Scientist: The target is a ketosteroid isomerase-related protein from Haloferax larsenii: MTTRNEDFSREDIDRIFEAWEDKDPVVPAEYWADDGVYIDPHYPESQYEGPEEVRRVLETSLQEIIAQPRLAIENLWKDDDTFVVEVQTNHRMMDGSEVDYPQVFVIETEDGEITRWQSYLPFSRPE

The starting design is a 69-residue minibinder: SRVPIRALLIIAYSELAQSPEQTPEALERIARRLVRRFNGLDPDSEEGARVVEELIDEFYEEYGPLFFR

Predicted structure:
């Protein structure tokens, strides 16, 4: 992004997913505001605050849990600075298994930064 | 734009699964909150109440056996 555009957009979500699929924990985490939160009941602590904590949890996940992340946006809805993203998740896991499940992300933003990212899962977590 | 019931079902499942109690009353509280937040409807209005009922009915059809017997 070469502009000072402060609006968060679908393009930013695409970049986050692309970076995650490239196993890069840094680019996604830099979207979080300093007091922004990441909530994912998938992981033991379930809630993380700020870019450094987000980077750390993503890095651990990519090094120890998920061998190849795969995320496809099925639908996206936007209202003001809030995005609801329906995602089909198809990961190859470090233990060699593959998982396939839908999830929903609710992403709240302000001034181009994530203030809250909450993951919602409709069944048992992959382990 | 309004988030369709399909996406709200995923949210409702996740919240109910993490609730201290997986009861019909907890599901109703969740459904009312989701309809207000993501459809912009008062759950006590005629239209909001109808959407809440639809969400709960679809939840029971899709996920009821996992939570309520």
């Amino acid at each position: 992004m070469t502009t000072r555009n402060e609006d968060f957009s679908r393009e930013d979500i695409d970049r986050i997913f692309e970076a995650w699929e490239d196993k890069d924990p840094v680019v996604p985490a830099e979207y979080w505001a300093d007091d922004g939160v990441y909530i994912d009941p998938h992981y033991p602590e379930s809630q993380y605050e700020g870019p450094e904590e987000v980077r750390r949890v993503l890095e651990t996940s990519l090094q120890e849990i998920i061998a190849q992340p795969r995320l496809a946006i099925e639908n996206l809805w936007k209202d003001d600075d809030t995005f609801v993203v329906e995602v089909q998740t198809n990961h190859r896991m470090m233990d060699g298994s593959e998982v396939d499940y839908p999830q929903v992300f609710v992403i709240e933003t302000e001034d181009g930064e994530i203030t809250r990212w909450q993951s919602y899962l409709p069944f048992s977590r992959p382990e | 734009s309004r988030v369709p019931i399909r996406a709200l079902l995923i949210i409702a499942y996740s919240e109910l699964a993490q609730s201290p109690e997986q009861t019909p009353e907890a599901l109703e509280r969740i459904a009312r909150r989701l309809v207000r937040r993501f459809n912009g409807l008062d759950p006590d209005s005629e239209e909001g109440a109808r959407v809440v009922e639809e969400l709960i009915d679809e939840f029971y059809e899709e996920y009821g056996p996992l939570f309520f017997r």

How does it sit?

Colleague: All structures and binding effects here are computed, with nothing measured. The binder's first helix lies across the target's strands and an adjoining loop. Binder V3, P4 and A7 gather around target W77, and R6 forms a salt bridge with target E86. I10 nestles between target P102 to V104 and Y120 to P122. I11, S14 and E15 meet target Y120, while Y13 leans on target P122 and F123. From the second helix, R37 pairs with target E108 and F38 covers target V84 and V106.

Scientist: After V3Y, I11K and Y63F, how well is it predicted to bind?

Colleague: Probably far less well. Originally V3 rests on target W77 and V84, I11 on target V104 and Y120, and Y63 grazes target P122. The variant cannot be placed reliably, so its contacts are unknown. Burying lysine's charge may be costly, but no mutation is isolated.

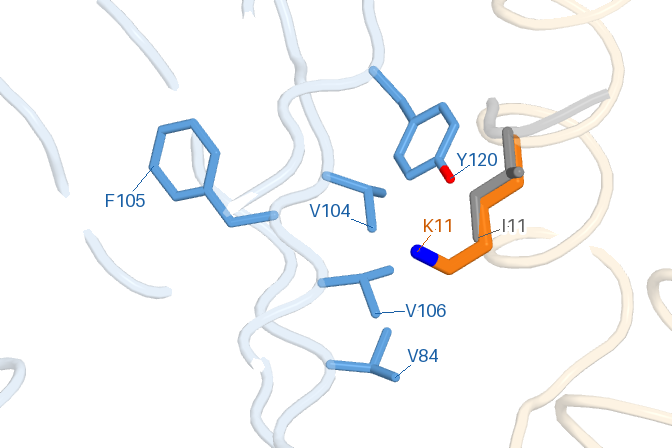
I11K laid onto the earlier pose near target V104 and Y120, with the old side chain gray, the new one orange and target residues blue. Here and below, any dashes link polar atoms that lie close in one sampled model; the text counts only contacts that most of the models share.

Scientist: Do R2K, S14A and Q18R strengthen binding?

Colleague: No, predicted binding stays about the same. Lysine brushes target W77 as arginine does, alanine keeps serine's contact with target Y120, and position 18 loses only a faint touch on target P41. The starting design remains the incumbent, the best so far.

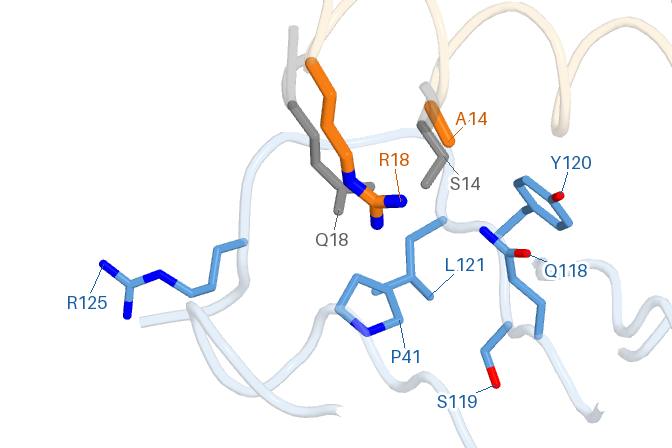
S14A and Q18R near target Y120 and P41.

Scientist: Is the Y13A variant worse than the incumbent?

Colleague: No, it is predicted to be better, and it is kept. Alanine gives up target F123 but still meets P122, and binder Y63, on the third helix, now settles against that proline too. Removing the bulky ring may allow a closer fit.

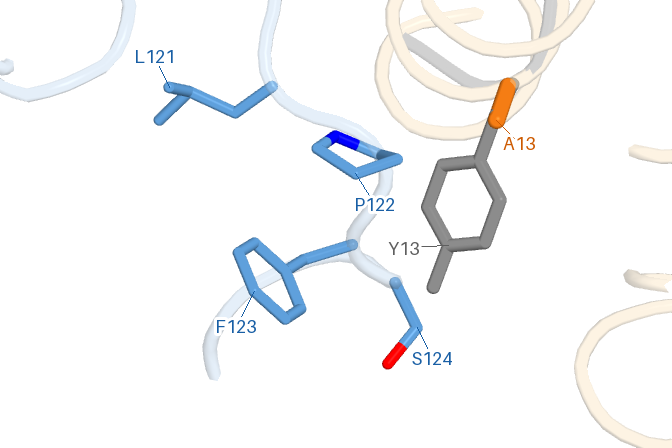
Y13A beside target P122 and F123.

Scientist: Are S1A, P20E and F38L likely to strengthen binding?

Colleague: No, they are expected to weaken it greatly. The contacts of loop positions 1 and 20 are negligible before and after. Leucine only skims target W77 and V84, where phenylalanine sits firmly on V84 and V106, making the lost ring the likeliest cause.

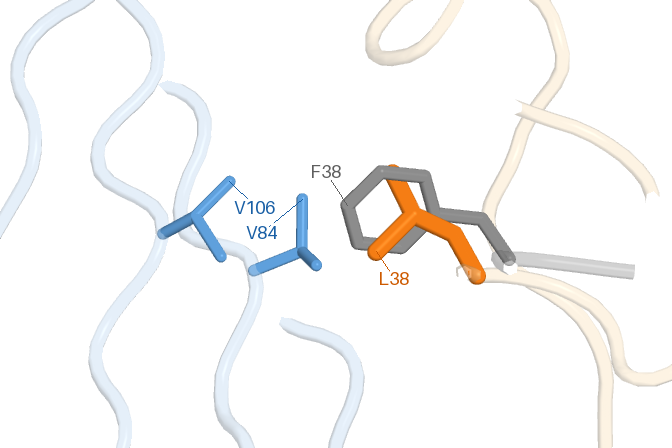
F38L opposite target V84 and V106.

Scientist: How does the binder fare after A17F?

Colleague: Its predicted binding improves, and this variant becomes the incumbent. On the first helix, alanine scarcely reaches target F123 and S124, whereas phenylalanine lies against both and P122. The ring plausibly buries more of this largely nonpolar loop.

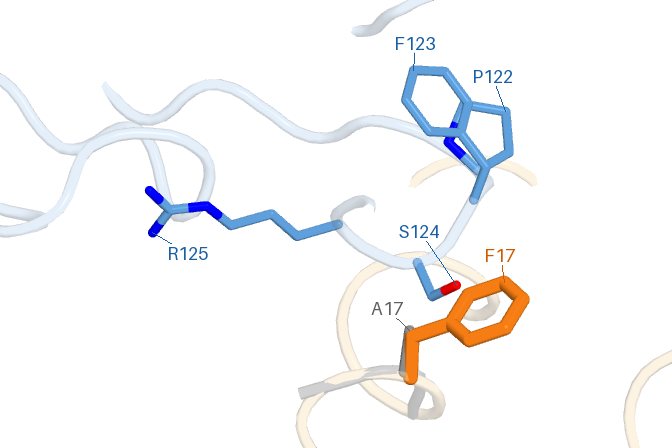
A17F beside target P122, F123 and S124.

Scientist: Does S19A strengthen binding?

Colleague: No, modelled binding is about the same, so serine stays. Neither side chain makes lasting contact with the target from this loop.

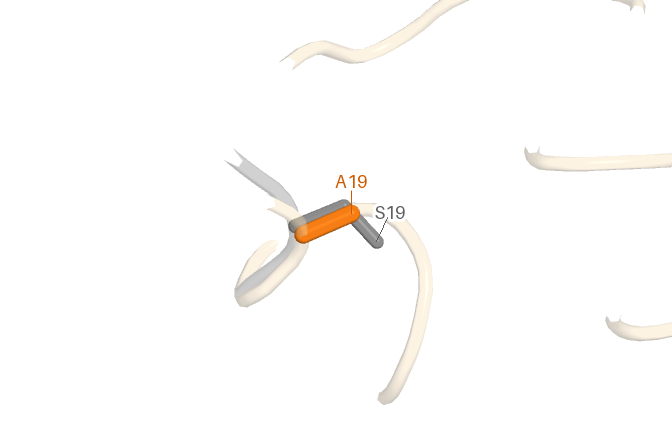
S19A, with no target residue close enough to draw.

Scientist: Is the variant with F17A, E28R and L66E worse than the incumbent?

Colleague: Yes, it is predicted to be worse. Position 17 retreats to a light touch on target F123, and Q18 loses target P41, although I10 gains target Y120. Positions 28 and 66 stay off the interface, so removing the ring probably explains the decline.

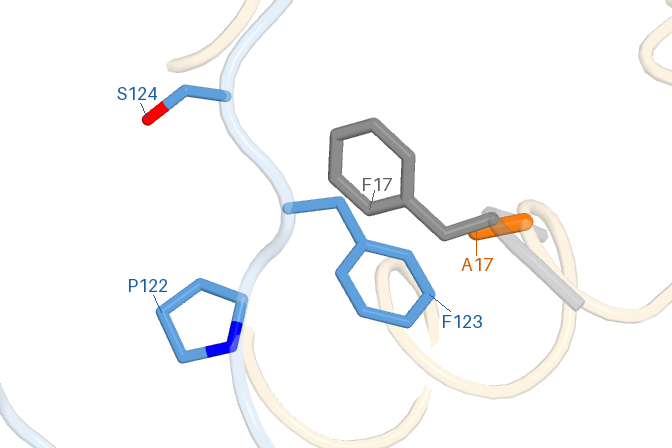
F17A beside target P122, F123 and S124.

Scientist: Is R2L likely to strengthen binding?

Colleague: No, it is predicted to be neutral, and it is not kept. Charged or nonpolar, this loop residue only grazes target W77.

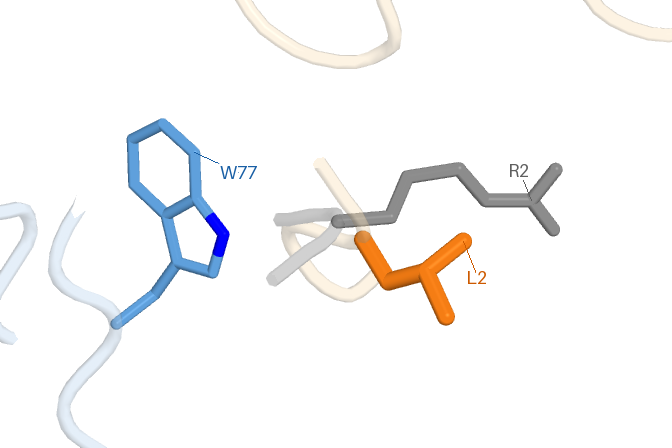
R2L near target W77.

Scientist: After A13G, E15H and F38Y, how well is it expected to bind?

Colleague: Probably less well. H15 retains target Y120, and Y38 retains target V84 and V106. But glycine hardly reaches target P122, F17 loses that proline, and Q18 loses target P41. I suspect A13G, which removes a packing methyl and can loosen a helix, though it isn't isolated.

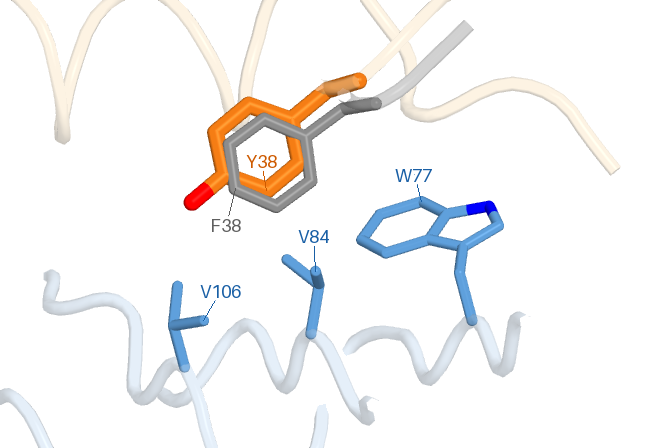
F38Y near target W77, V84 and V106.

Scientist: Does I10L strengthen binding?

Colleague: No, predicted binding gets much weaker. Leucine keeps isoleucine's partners and adds target Y120 and L121, while binder L66 and F67 gain target F123. Yet binder A13, F17 and Y63 all lose target P122. The different branching may shift how the helix seats, so touching more residues need not mean fitting better.

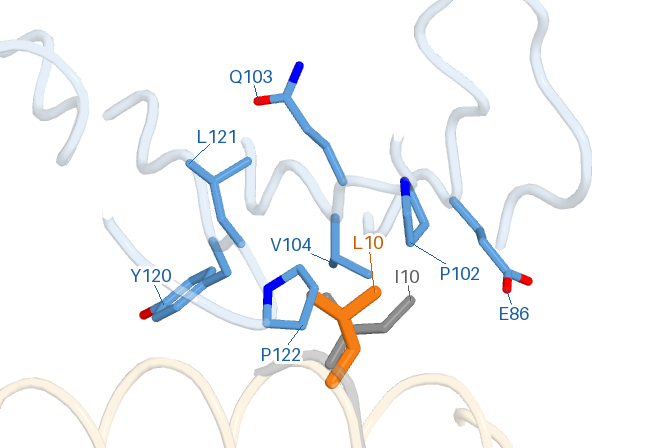
I10L among target P102, V104, Y120 and P122.

Scientist: Is the F38Q variant worse than the incumbent?

Colleague: Yes, it is computed to be far worse. Glutamine makes only glancing contact with target V84 and V106. A flexible polar amide seems a poor substitute for a ring over two valines.

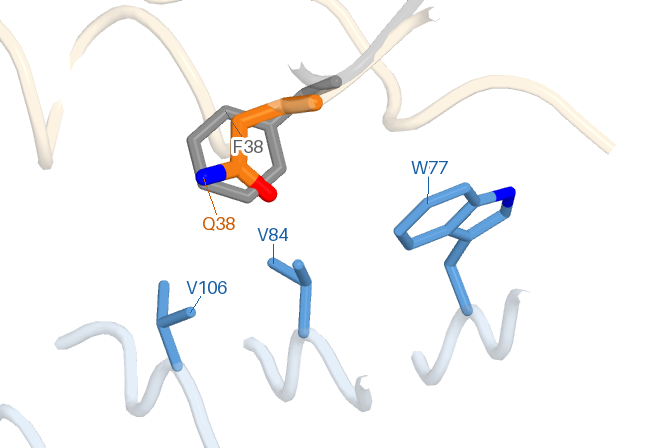
F38Q near target W77, V84 and V106.

Scientist: Is I10N likely to strengthen binding?

Colleague: No, it is predicted to weaken it sharply. Asparagine holds target V104 and P122 but loses P102 and Q103. An amide here presumably gives up water with little in return.

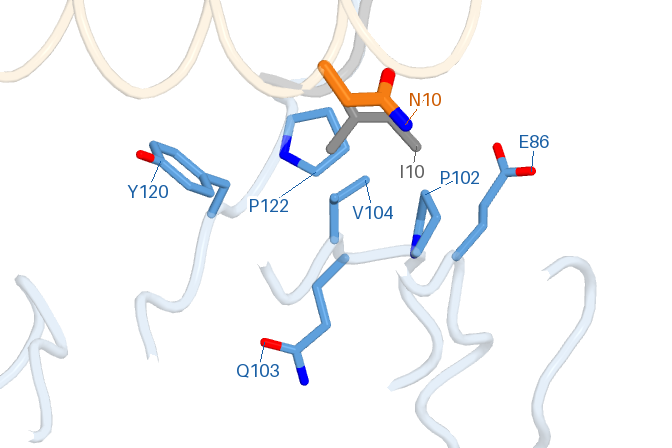
I10N among target P102, Q103, V104 and P122.

Scientist: How well is it predicted to bind after A7P, L9V and Q18E?

Colleague: Probably better, and all three carry forward. A7 by now only brushes target V104, whereas proline rests on target W77. Position 9 stays off the interface, and position 18 keeps target P41. Proline packs well on aromatic rings and is tolerated near a helix's start, so it may contribute, but the credit belongs to the set.

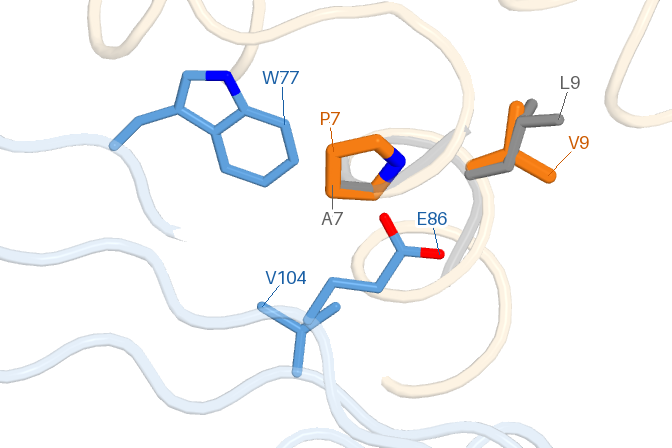
A7P and L9V with target W77, E86 and V104.

Scientist: Do P4L, F17S and E62K strengthen binding?

Colleague: No, binding is expected to weaken. Serine keeps target F123 but loses P122 and S124. L4 adds target V84 to W77, and binder P7 and I10 gain contacts, but V3 loses target W77 and V84, and E18 loses target P41. Position 62 stays clear. Either the missing ring or the rearranged opening loop could be responsible.

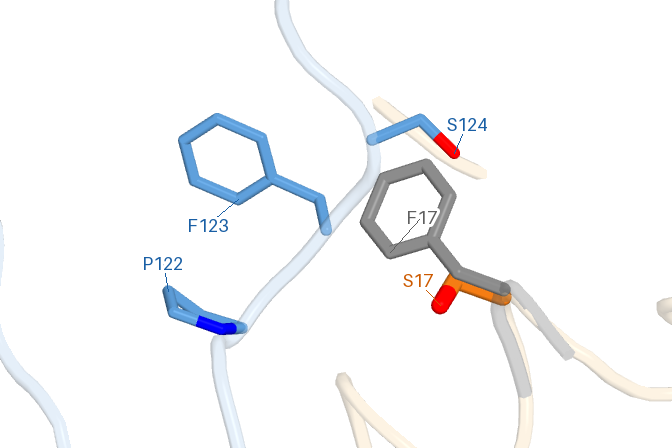
F17S beside target P122, F123 and S124.

Scientist: Is the variant with P4S, I11M and F38Y worse than the incumbent?

Colleague: No, it is predicted to be better, and it takes over. Each position keeps its target partners: W77 for S4, V104 and Y120 for M11, and V84 and V106 for Y38. Binder R2 gains a backbone hydrogen bond to target W77, perhaps because serine frees the loop. F38Y also appears in a losing variant, so its own effect is unresolved.

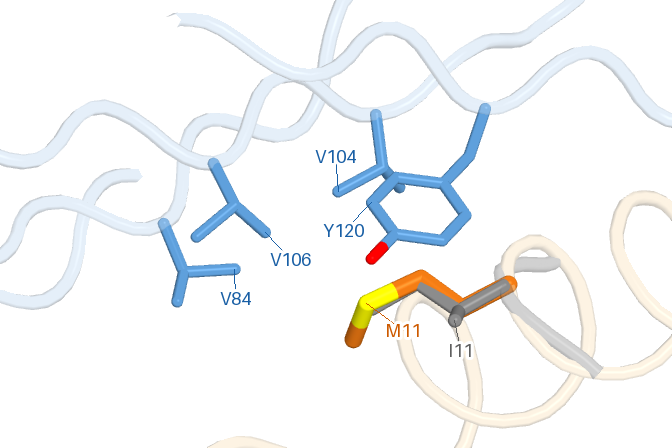
I11M near target V104 and Y120.

Scientist: Is P7G likely to strengthen binding?

Colleague: No, modelled binding weakens greatly. Glycine leaves target W77 and merely skims E86 and V104. Binder S4 trades target W77 for a hydrogen bond to target E86, and R2's backbone bond disappears. Proline seems to hold this whole segment against the tryptophan.

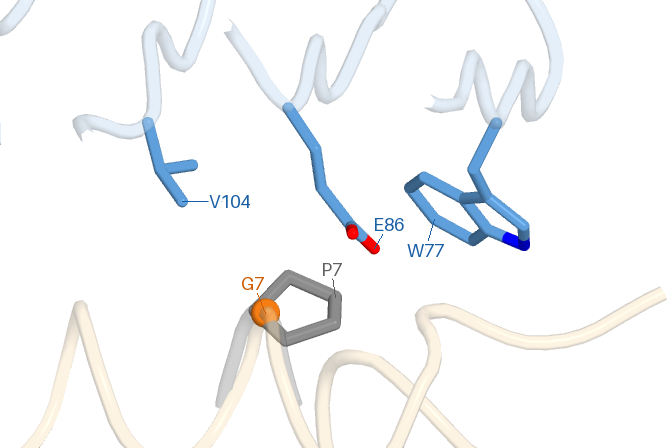
P7G near target W77, E86 and V104.

Scientist: After Y63E, how well is it expected to bind?

Colleague: Probably less well. Glutamate scarcely reaches target P122, where tyrosine rests, and E18 loses target P41. A carboxylate likely cannot replace an aromatic face against proline.

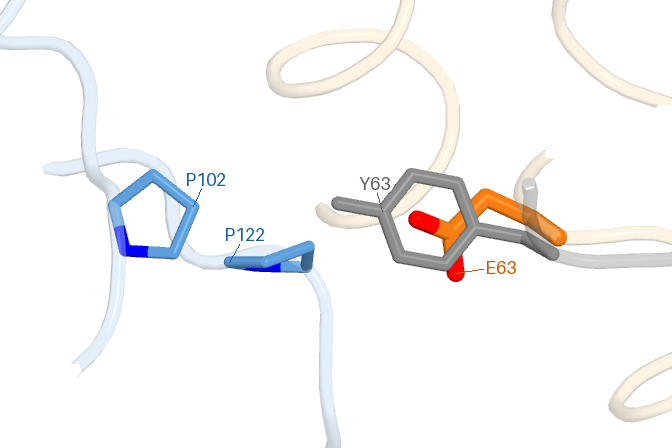
Y63E near target P102 and P122.

Scientist: Which design is best overall?

Colleague: The incumbent, which has a confidently modelled interface and is predicted to bind far better than the start: SRVSIRPLVIMAASELFESPEQTPEALERIARRLVRRYNGLDPDSEEGARVVEELIDEFYEEYGPLFFR

It carries P4S, A7P, L9V, I11M, Y13A, A17F, Q18E and F38Y.

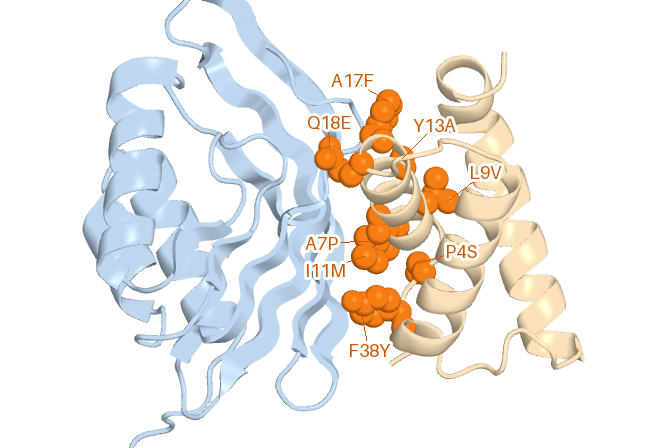
The final complex, with the target pale blue, the binder pale orange and side chains that differ from the start as orange spheres.

Scientist: So what does this target want from a binder?

Colleague: The predictions favor closely fitted nonpolar packing. Over the target's strands, that means isoleucine at binder position 10, an aromatic ring at 38 on target V84 and V106, and probably methionine or isoleucine at 11. Against target W77, they favor proline at 7, supported by the opening loop. Around target P122 and F123, they favor a small alanine at 13, phenylalanine at 17 and tyrosine at 63. Binder R6 keeps its salt bridge to target E86, though its value is untested.

They disfavor leucine or asparagine at 10, glutamine at 38, glycine at 7 and glutamate at 63. With less certainty, since these come in combinations, they also disfavor lysine at 11, glycine at 13, serine at 17 and leucine at 38.